# Editing an antibody Fv against a DUF2314 protein

The target is a DUF2314 domain-containing protein from Hyphomicrobiales.

Target sequence (its residues carry no prefix): MSLRHAGAVLALGLCLTGTPAQADNIVKAPQNDRELAVAAGKAQASLSEFLKTAIPPAPGTGGHAVKVPLRQGGVTEWVWINGLTLKGADTVAGSLGNTPAIVKGFTPGQTIEVKRSEIVDWIYEKNGRMAGGYSVCVLIGRQKGAAGIAELKAAGFACD

Starting Fv (heavy chain H: and light chain L:, each numbered sequentially): VH: EVQLVESGGGLVQPGGSLRLSCAASGFGIFFMYIHWVRQSPGKGLEWVARIEGYDDDTRYADSVKGRFTISADTSKNTAYLQMNSLRAEDTAIYYCSRSYGNPGEPLDYWGQGTLVTVSS VL: DIQMTQSPILLSASVGDRVTITCRASQDIGNLLAWYQQRTNGSPRLLIYSASRLHSGVPSRFSGSRSGTDFTLTISSLQPEDIADYYCQQIFDDRWTFGAGTKVEIK

Modelled complex:
């Protein structure tokens, strides 16, 4: 049994190692979790700058993704999508990278459209250093403690 | 600058063993998948194995399962491929590559490759 | 296993020509396909991901598209530096399967 499909991957819920396949991988909504709400606020404050860097990808950058809600029957599951495009002024589209763990009827490679206001995180790499991923700092800190935070800071994340 | 440098290739007899190294620089492997991909003249590119630096989760192609072991040492920012019970069909250039540690991410950087020759 | 059937095996074209390479997946993989270029004596280089997204630094004459399980790499105006082998790869599952490759040469 792979820990990649367990909560660890979704607890990273995140840019690089998240998969949605685990039974306990419902990511708490930012409004239900103070630290995740702060992270979402940081992501929203800089989202326009991120999108200019992501679409089209600026030189020396890669790995652009946004964290978005999938809603079904009163359940929300937060997933990362990549391959980002703009659909008008307020909508971002991307590709789902994996099968969600909780919500059903979504398949890998499917296009997901989301309003900008519902994006709770973004991430990319610039010249070997990671940027964004504010929820990653929260979730890794909870799962891996100070050692995980040290690895994140070494990779370029601004973890407070 | 992001770089991957393979080493450890060489000539080895069938049934022998060899360990390849993939030294990463300019990024940390903790959040990446590190992949081995090989290329032989008759078969093109063949994915071999990958490891997730975060939790050491591994996956293998069926052709190497049970014979090859991928590992990572995040303190040295280096991945390894231990190849045992080598066969003539394992003769190839072995590339190290990376992807972001999510499903559905491409191989965005590649090393220059290291040649493994399995011959009597 | 997902198989990736790539065609043609060899493509000869003139500078300035529009070149099309196709790749068919044996099952639905959504948009989860990448294209790579490998020049003689070089390592593979990422061109396209998510079927149609251009990787950073790749010239805009390259494009990718999808129709169901059929994927296409297009070079709108072939340049001498585009002489290379081209590979598709499914990035849908943990098998990361490549197509057999297409050699592009200039006449």
């Amino acid at each position: 049994m792979s820990l990649r499909h367990a909560g660890a991957v979704l607890a990273l819920g995140l840019c690089l190692t998240g998969t949605p396949a685990q039974a306990d991988n419902i990511v708490k909504a930012p409004q239900n979790d103070r630290e995740l709400a702060v992270a979402a606020g940081k992501a929203q404050a800089s989202l326009s700058e991120f999108l200019k860097t992501a679409i089209p990808p600026a030189p020396g950058t890669g790995g652009h993704a946004v964290k978005v809600p999938l809603r079904q029957g009163g359940v929300t599951e937060w997933v990362w999508i990549n391959g980002l495009t703009l659909k008008g002024a307020d909508t971002v589209a991307g590709s789902l990278g994996n099968t969600p763990a909780i919500v059903k009827g979504f398949t890998p490679g499917q296009t997901i459209e989301v309003k900008r206001s519902e994006i709770v995180d973004w991430i990319y790499e610039k010249n070997g250093r990671m940027a964004g991923g504010y929820s990653v700092c929260v979730l890794i800190g909870r799962q891996k403690g100070a050692a995980g935070i040290a690895e994140l800071k070494a990779a370029g994340f601004a973890c407070d | 600058e992001v770089q991957l440098v393979e080493s450890g290739g060489g000539l080895v007899q069938p049934g022998g063993s060899l360990r390849l190294s993939c030294a990463a620089s300019g990024f940390g492997i903790f959040f990446m998948y590190i992949h081995w991909v090989r290329q032989s003249p008759g078969k093109g590119l063949e994915w071999v194995a990958r490891i997730e630096g975060y939790d050491d989760d591994t996956r293998y192609a069926d052709s190497v399962k049970g014979r090859f072991t991928i590992s990572a040492d995040t303190s040295k920012n280096t991945a390894y491929l231990q190849m045992n019970s080598l066969r003539a069909e394992d003769t190839a250039i072995y590339y190290c590559s990376r992807s972001y540690g999510n499903p559905g991410e491409p191989l965005d950087y590649w090393g220059q490759g290291t040649l493994v020759t399995v011959s009597s | 296993d997902i198989q990736m059937t790539q065609s043609p095996i060899l493509l000869s074209a003139s500078v300035g020509d529009r070149v099309t390479i196709t790749c068919r997946a044996s099952q639905d993989i959504g948009n989860l396909l990448a294209w790579y270029q490998q020049r003689t004596n070089g390592s593979p280089r990422l061109l396209i991901y998510s079927a149609s997204r251009l990787h950073s630094g790749v010239p805009s004459r390259f494009s990718g598209s999808r129709s169901g399980t059929d994927f296409t790499l297009t070079i709108s105006s072939l340049q001498p530096e585009d002489i290379a082998d081209y590979y598709c790869q499914q990035i849908f599952d943990d098998r990361w399967t490549f197509g057999a490759g297409t050699k592009v040469e200039i006449k």

Every structure here, and every verdict on whether an edit strengthens or weakens binding, is computed rather than measured.

1. Q: Could you say whether H:Phe27Leu/H:Tyr54Phe/H:Asp57Leu/L:Asn31Asp is favourable for binding? H:Phe27 rests on Gly128, H:Tyr54 lies against Ile140 and Lys144 and hydrogen-bonds to Gln143, H:Asp57 pairs with Arg4, and L:Asn31 hydrogen-bonds to Ser95, Thr111 and Gly109. A: No, it is predicted to be strongly unfavourable, so the starting Fv remains the parent sequence. No reliable complex emerges. Removing several polar interactions at once may be responsible.

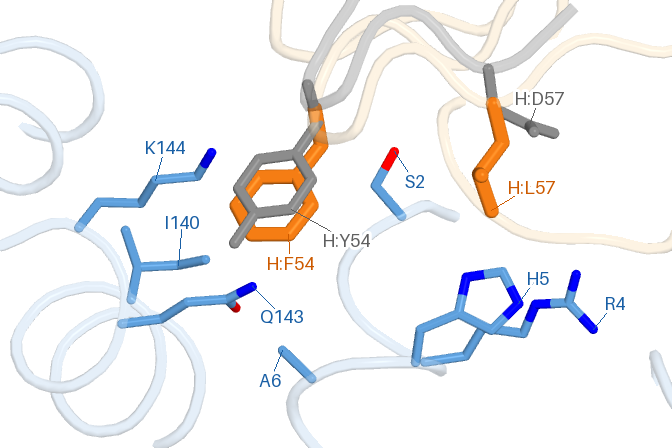
H:Tyr54Phe/H:Asp57Leu near Arg4, Ile140, Gln143 and Lys144, with old side chains gray, new ones orange and target residues blue. Throughout, dashed lines are the polar contacts of just the one model drawn; the text counts only contacts that most of the models share.

2. Q: Determine whether binding rises after H:Gly26His/H:Phe27Asp/H:Phe30Pro/H:Gly104Ser. In CDR-H1, H:Gly26 grazes Asn127 and Gly128, H:Phe27 meets Gly128, and H:Phe30 meets Glu151. In CDR-H3, H:Gly104 grazes Asn82 and Gly97. A: No, predicted binding falls steeply. The new contacts are uncertain, but losing two aromatic rings and two flexible glycines could spoil both packing and loop shape.

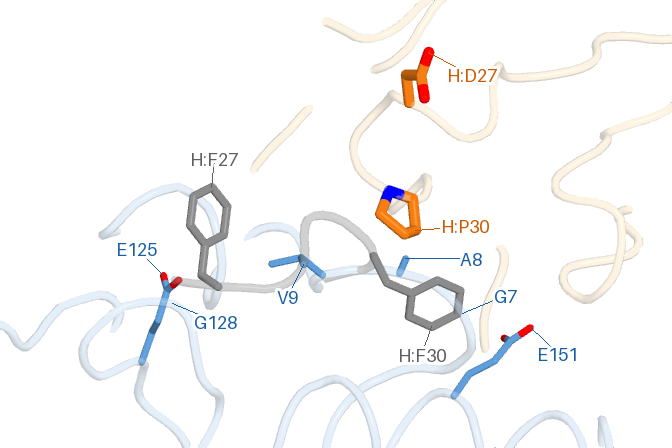
H:Phe30Pro/H:Phe27Asp with target Glu125, Gly128 and Glu151.

3. Q: Does H:Phe31Tyr/H:Met32Phe/H:Asn102Leu/H:Gly104His leave binding intact? H:Phe31 sits against Glu151, Leu152, Ala155 and Phe157. H:Met32 brushes Glu125 and Met130, H:Gly104 brushes Asn82 and Gly97, and H:Asn102 has no consistent partner. A: No, it severely impairs modelled binding, and the Fv cannot be placed reliably. A hydroxyl may suit the largely nonpolar patch around H:Phe31 poorly, though any of the four edits could be at fault.

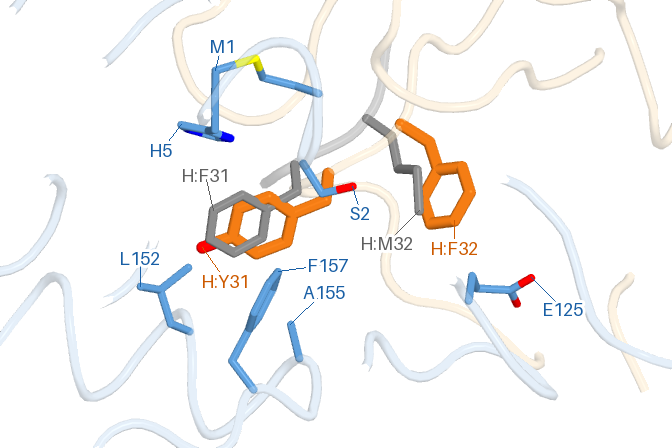
H:Phe31Tyr/H:Met32Phe with target Glu125, Leu152, Ala155 and Phe157.

4. Q: Is H:Met32Tyr/H:Pro103Glu/L:Tyr49Val/L:Ser56Val bad news for binding? H:Met32 skims Glu125 and Met130, H:Pro103 rests on Asn98, framework L:Tyr49 skims Pro57 and Gly83, and L:Ser56 hydrogen-bonds to the backbone of Ala58 and Gly60. A: Yes, predicted binding suffers greatly. Valine cannot make serine's side-chain hydrogen bonds, but without a trustworthy complex that is only one candidate cause.

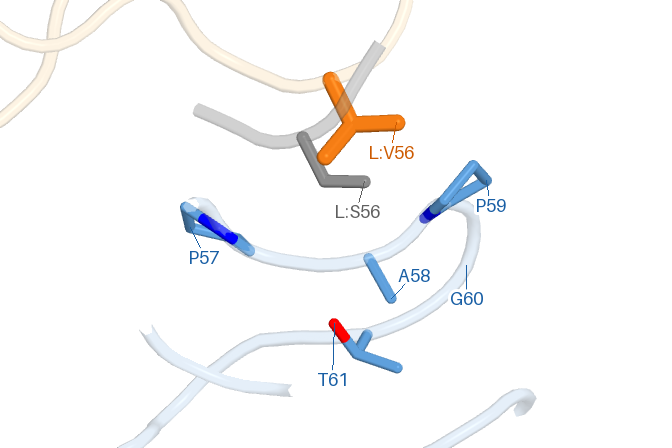
L:Ser56Val beside the target loop from Pro57 to Thr61.

5. Q: Rate H:Phe31Ile/H:Arg59Asn/H:Arg98Asn/L:Arg53Lys for its effect on binding. H:Phe31 covers the patch around Leu152 and Phe157, H:Arg59 has no regular partner, H:Arg98 forms a salt bridge with Glu125, and L:Arg53 lies on Gly83 and Thr85. A: Very harmful, by prediction. No dependable structure results. Giving up the positive charge beside Glu125 and the ring at H:Phe31 are both plausible costs.

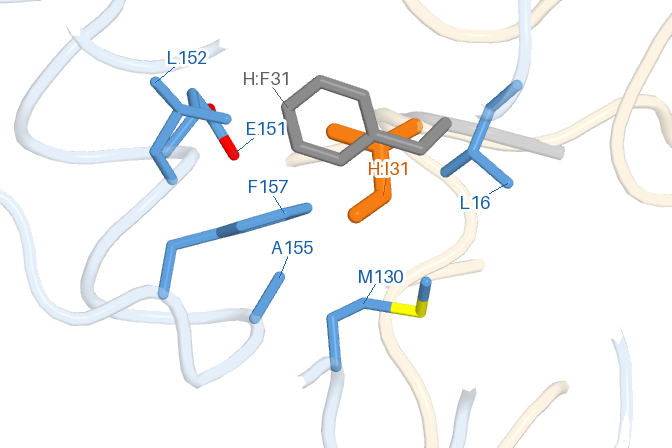
H:Phe31Ile overlaid on the parent's pose, with target Met130, Leu152, Ala155 and Phe157.

6. Q: Is H:Phe30His/H:Arg59Asn/H:Tyr100Leu/L:Gly30Asp a favourable change? H:Phe30 touches Glu151, H:Arg59 makes no lasting contact, and L:Gly30 grazes Pro108 and Gly109. H:Tyr100 lies over Gly62, Gly63 and Glu125, hydrogen-bonding to the last. A: No, it is computed to be highly unfavourable, with no clear binding geometry. Branched leucine may fit the glycine surface less well than a flat ring, although its effect is not isolated.

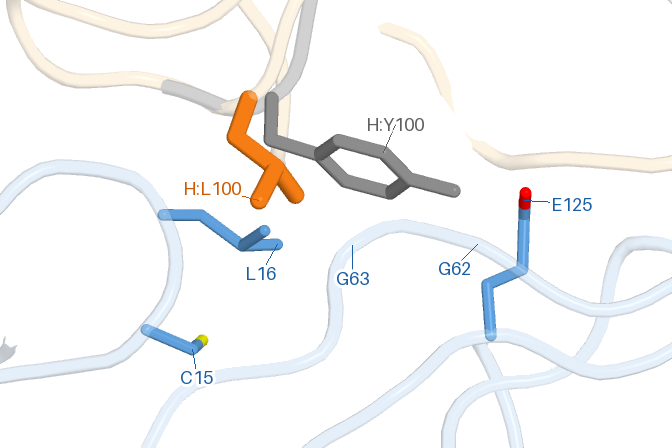
H:Tyr100Leu overlaid on the parent's pose, with target Gly62, Gly63 and Glu125.

7. Q: Determine whether binding rises after H:Phe30Tyr/H:Phe31Leu/H:Arg98His/H:Asn102Leu. Both phenylalanines meet the helix carrying Glu151, H:Arg98 pairs with Glu125, and H:Asn102 lacks a stable contact. A: No, it falls sharply in the prediction, and the arrangement is unresolved. As in design 5, H:Phe31 and H:Arg98 change together, so their contributions cannot be separated. Histidine, shorter and mostly neutral, probably replaces arginine poorly in a salt bridge.

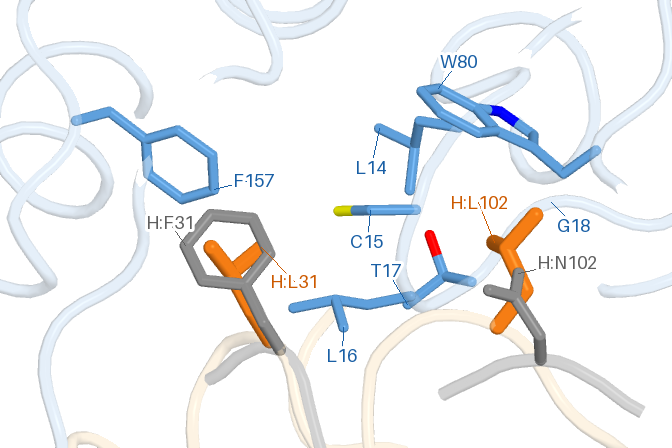
H:Asn102Leu/H:Phe31Leu overlaid on the parent's pose, with target Leu16, Trp80 and Phe157.

8. Q: Does H:Asp55Tyr leave binding intact? This CDR-H2 aspartate makes only glancing contact with Arg4. A: No, it badly impairs predicted binding and leaves no convincing complex. So slight a contact does not explain so large a loss.

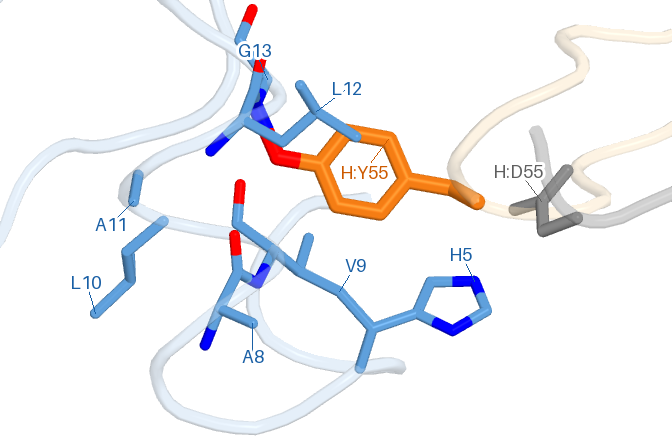
H:Asp55Tyr with target His5 and Ala8 through Gly13.

9. Q: Is H:Tyr100Asp bad news for binding? The CDR-H3 tyrosine covers Gly62 and Gly63 and hydrogen-bonds to Glu125. A: Yes, computed binding suffers heavily. The new contacts cannot be assigned, but the edit removes the ring and probably puts a negative charge near Glu125, which already has H:Asp108 close by.

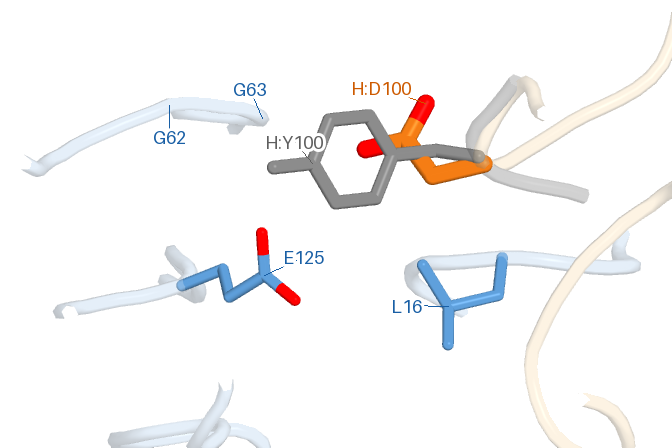
H:Tyr100Asp overlaid on the parent's pose, with target Gly62, Gly63 and Glu125.

10. Q: Rate L:Asn31Ser as an edit to CDR-L1. The asparagine hydrogen-bonds to Ser95 and Thr111, and its backbone bonds to that of Gly109. A: Harmful, the prediction says. Serine still bonds to Ser95 and the Gly109 backbone but loses Thr111, while L:Arg53 comes away from Thr85. The shorter side chain seems unable to span both strand residues.

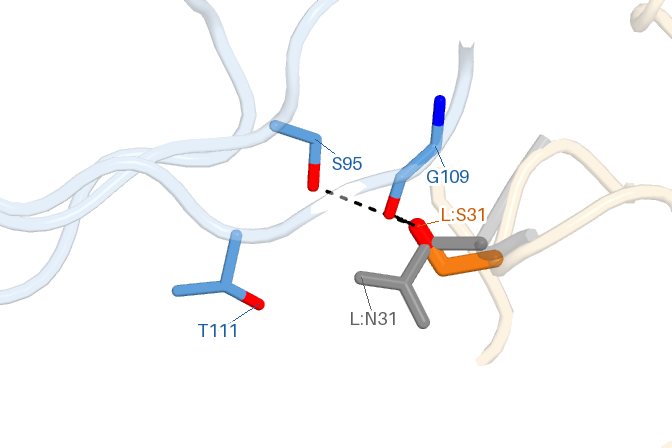
L:Asn31Ser with target Ser95, Gly109 and Thr111.

11. Q: Could you say whether H:Pro103Asp is favourable? This CDR-H3 proline rests against Asn98. A: Yes, it is predicted to be favourable, and this design becomes the parent sequence. Aspartate still rests against Asn98, and elsewhere the H:Tyr54 backbone gains a hydrogen bond to Lys144. Releasing proline's constraint may let the Fv settle better, though the local contacts alone do not explain the gain.

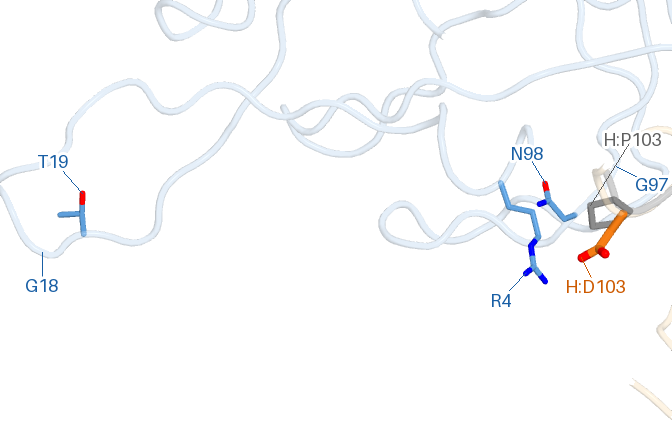
H:Pro103Asp with target Arg4, Gly97 and Asn98.

12. Q: Determine whether binding rises after H:Tyr100His. In the new parent sequence, the tyrosine covers Gly62, Gly63 and Glu125, with hydrogen bonds to Glu125 and the Gly63 backbone. A: Yes, modelled binding rises, and the edit is carried forward. Histidine stays against Gly63 and Glu125 but shows neither hydrogen bond, so the contacts offer no clear explanation. Unlike leucine or aspartate, it keeps a flat ring, and its smaller size or partial protonation might suit a place beside Glu125.

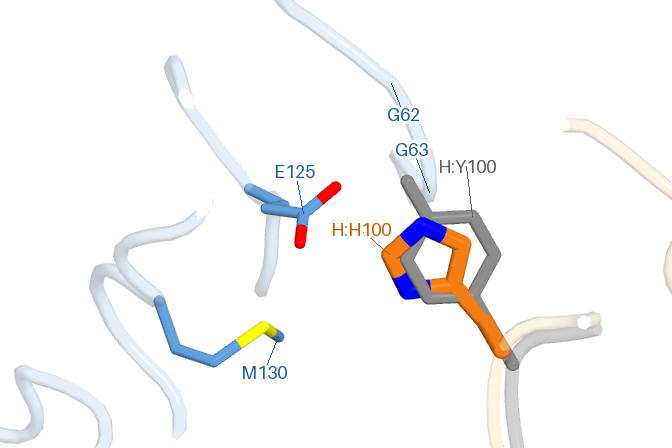
H:Tyr100His with target Gly62, Gly63, Glu125 and Met130.

13. Q: Does H:Gly53Glu/H:Gly101Arg/H:Gly104Tyr/L:Arg53Phe leave binding intact? H:Gly53 has no consistent partner, the H:Gly101 backbone bonds to those of Met1 and Leu3, the H:Gly104 backbone bonds to Asn82, and L:Arg53 lies on Gly83 and Thr85. A: No, it greatly impairs predicted binding, and the parent sequence stands. H:Arg101 pairs with Asp24, H:Tyr104 engages Gly97, Asn98, Thr99 and Pro108, L:Phe53 keeps the arginine's neighbours, and H:Glu53 finds none. However, the Fv shifts, H:Phe31 trades Leu152 for Ile123 and Val136, and H:Glu52 loses its salt bridge with Arg4. Replacing three glycines may strain the loops more than the new contacts repay.

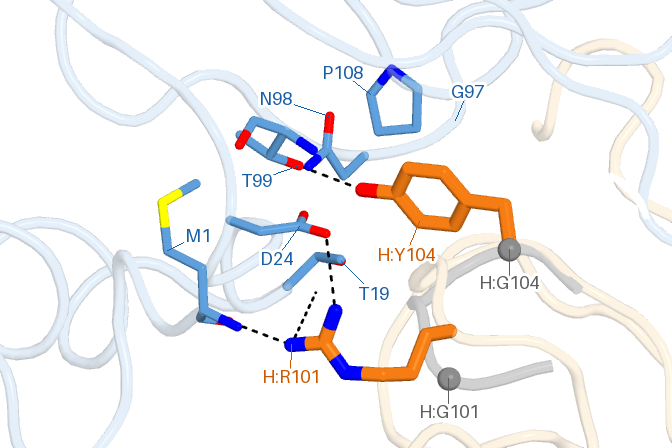
H:Gly104Tyr/H:Gly101Arg with target Asp24, Gly97, Asn98, Thr99 and Pro108.

14. Q: Is H:Gly28Arg/H:Met32Lys/H:Asn102Leu/L:Phe92Tyr bad news for binding? H:Gly28 has no stable contact, H:Met32 brushes Met1, Glu125 and Met130, H:Asn102 touches Leu3 and hydrogen-bonds to Asn98, and L:Phe92 rests on Pro108. A: No, good news: predicted binding rises, and all four edits enter the parent sequence. H:Arg28 forms a salt bridge with Glu151 and lies along Ala154 and Ala155, H:Lys32 pairs with Glu125, H:Leu102 meets Trp80, and L:Tyr92 keeps Pro108. The Fv shifts, bringing H:Phe30 onto Ile140 and Leu152 and H:Phe31 onto Ile123, while H:Arg50 leaves the like-charged Arg4 and contacts with His5 disappear. Better charge pairing and nonpolar burial probably cooperate, but no single edit can be credited. H:Asn102Leu also appears in the unsuccessful designs 3 and 7.

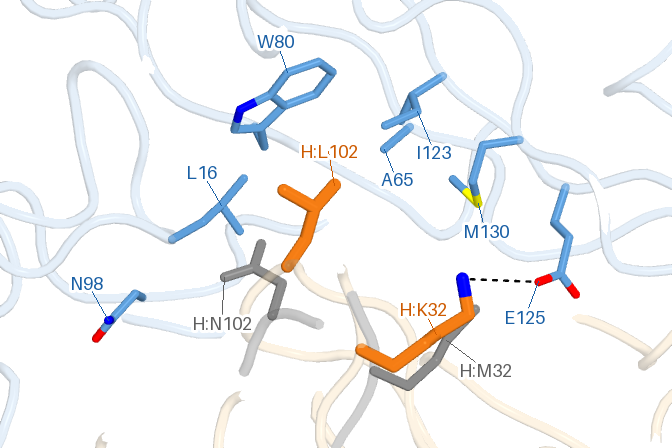
H:Asn102Leu/H:Met32Lys with target Trp80, Asn98, Ile123, Glu125 and Met130.

15. Q: Rate H:Phe30Glu/H:Leu102Val/L:Leu32Phe/L:Tyr92Phe for its effect on binding. H:Phe30 now nestles among Ile140, Gly148, Glu151 and Leu152, H:Leu102 meets Trp80, L:Leu32 covers Pro108 and Gly109, and L:Tyr92 touches Pro108. A: It is expected to be very harmful, and the edits are dropped. No reliable complex is available, but a carboxylate among nonpolar side chains and beside Glu151 is a likely liability. Valine may also fall short of Trp80.

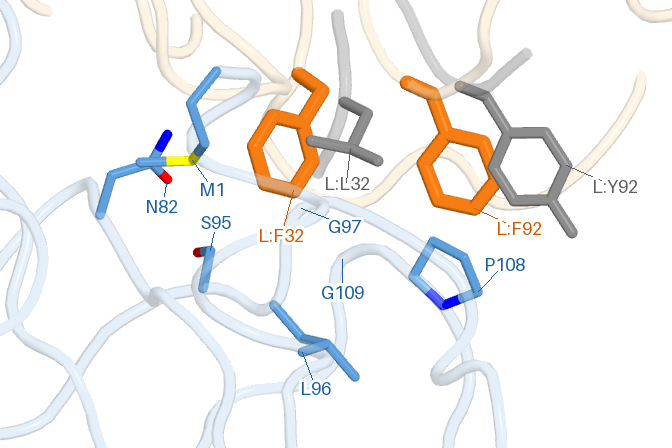
L:Leu32Phe/L:Tyr92Phe with target Ser95, Gly97, Pro108 and Gly109.

16. Q: Is H:His100Tyr/H:Asp103Pro/H:Gly104His/H:Glu105Asp favourable for binding? H:His100 covers Gly62, Gly63 and Glu125 and now bonds to the Gly63 backbone. H:Asp103 hydrogen-bonds to Asn98, while H:Glu105 and the H:Gly104 backbone bond to Asn82. A: No, it is predicted to be unfavourable, so the parent sequence is kept. H:Tyr100 and H:Pro103 still touch the target but lack those hydrogen bonds, H:His104 exchanges Asn82 for contact with Pro108, and H:Asp105 keeps its bond to Asn82. The Fv moves, pulling H:Phe30 off Ile140 and Leu152 and taking H:Phe31 from Ile123 to Glu151 and Ala155. Undoing two individually helpful edits probably contributes to the loss.

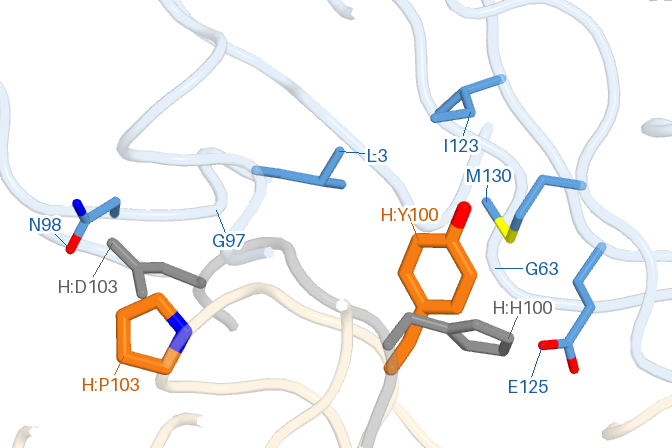
H:His100Tyr/H:Asp103Pro with target Gly63, Gly97, Asn98 and Glu125.

The best overall is design 14, which is predicted to bind far better than the starting Fv, through a confidently modelled interface. It carries H:Gly28Arg/H:Met32Lys/H:Tyr100His/H:Asn102Leu/H:Pro103Asp/L:Phe92Tyr.

Final sequence: VH: EVQLVESGGGLVQPGGSLRLSCAASGFRIFFKYIHWVRQSPGKGLEWVARIEGYDDDTRYADSVKGRFTISADTSKNTAYLQMNSLRAEDTAIYYCSRSHGLDGEPLDYWGQGTLVTVSS VL: DIQMTQSPILLSASVGDRVTITCRASQDIGNLLAWYQQRTNGSPRLLIYSASRLHSGVPSRFSGSRSGTDFTLTISSLQPEDIADYYCQQIYDDRWTFGAGTKVEIK

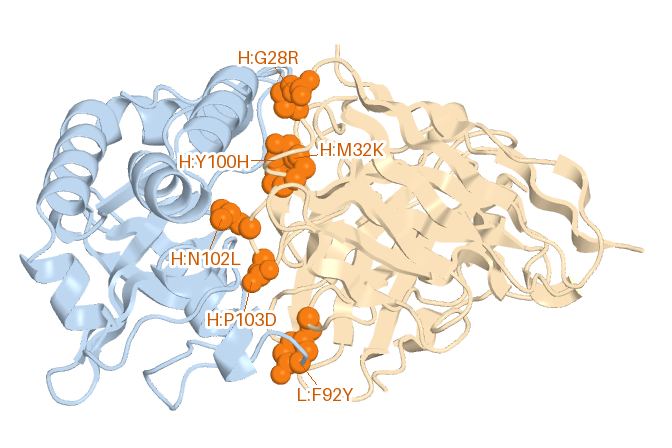
The whole final complex, with the target pale blue, the binder pale orange and side chains that differ from the start as orange spheres.

Against this target, the predictions favour positive side chains facing its glutamates: H:Arg28 at Glu151, and H:Lys32 and H:Arg98 at Glu125. They also favour nonpolar bulk, with H:Phe30 on Ile140 and Leu152, H:Phe31 among Ile123, Met130, Val136 and Phe157, H:Leu102 on Trp80, and L:Leu32 and the ring of L:Tyr92 on Pro108. These preferences rest on modelled contacts and grouped edits.

Single edits give firmer support to three choices: the compact ring of H:His100 over Gly63 and Glu125, H:Asp103 rather than proline beside Asn98, and the amide of L:Asn31 spanning Ser95 and Thr111.

The predictions disfavour aspartate in place of H:His100, serine in place of L:Asn31 and, for unclear reasons, tyrosine in place of H:Asp55. Every design that replaces H:Phe30, H:Phe31, H:Arg98 or H:Gly104 also fares worse, though always alongside other edits. The safer predicted course is to keep both rings, the positive charge, and the glycine whose backbone joins H:Glu105 in holding Asn82.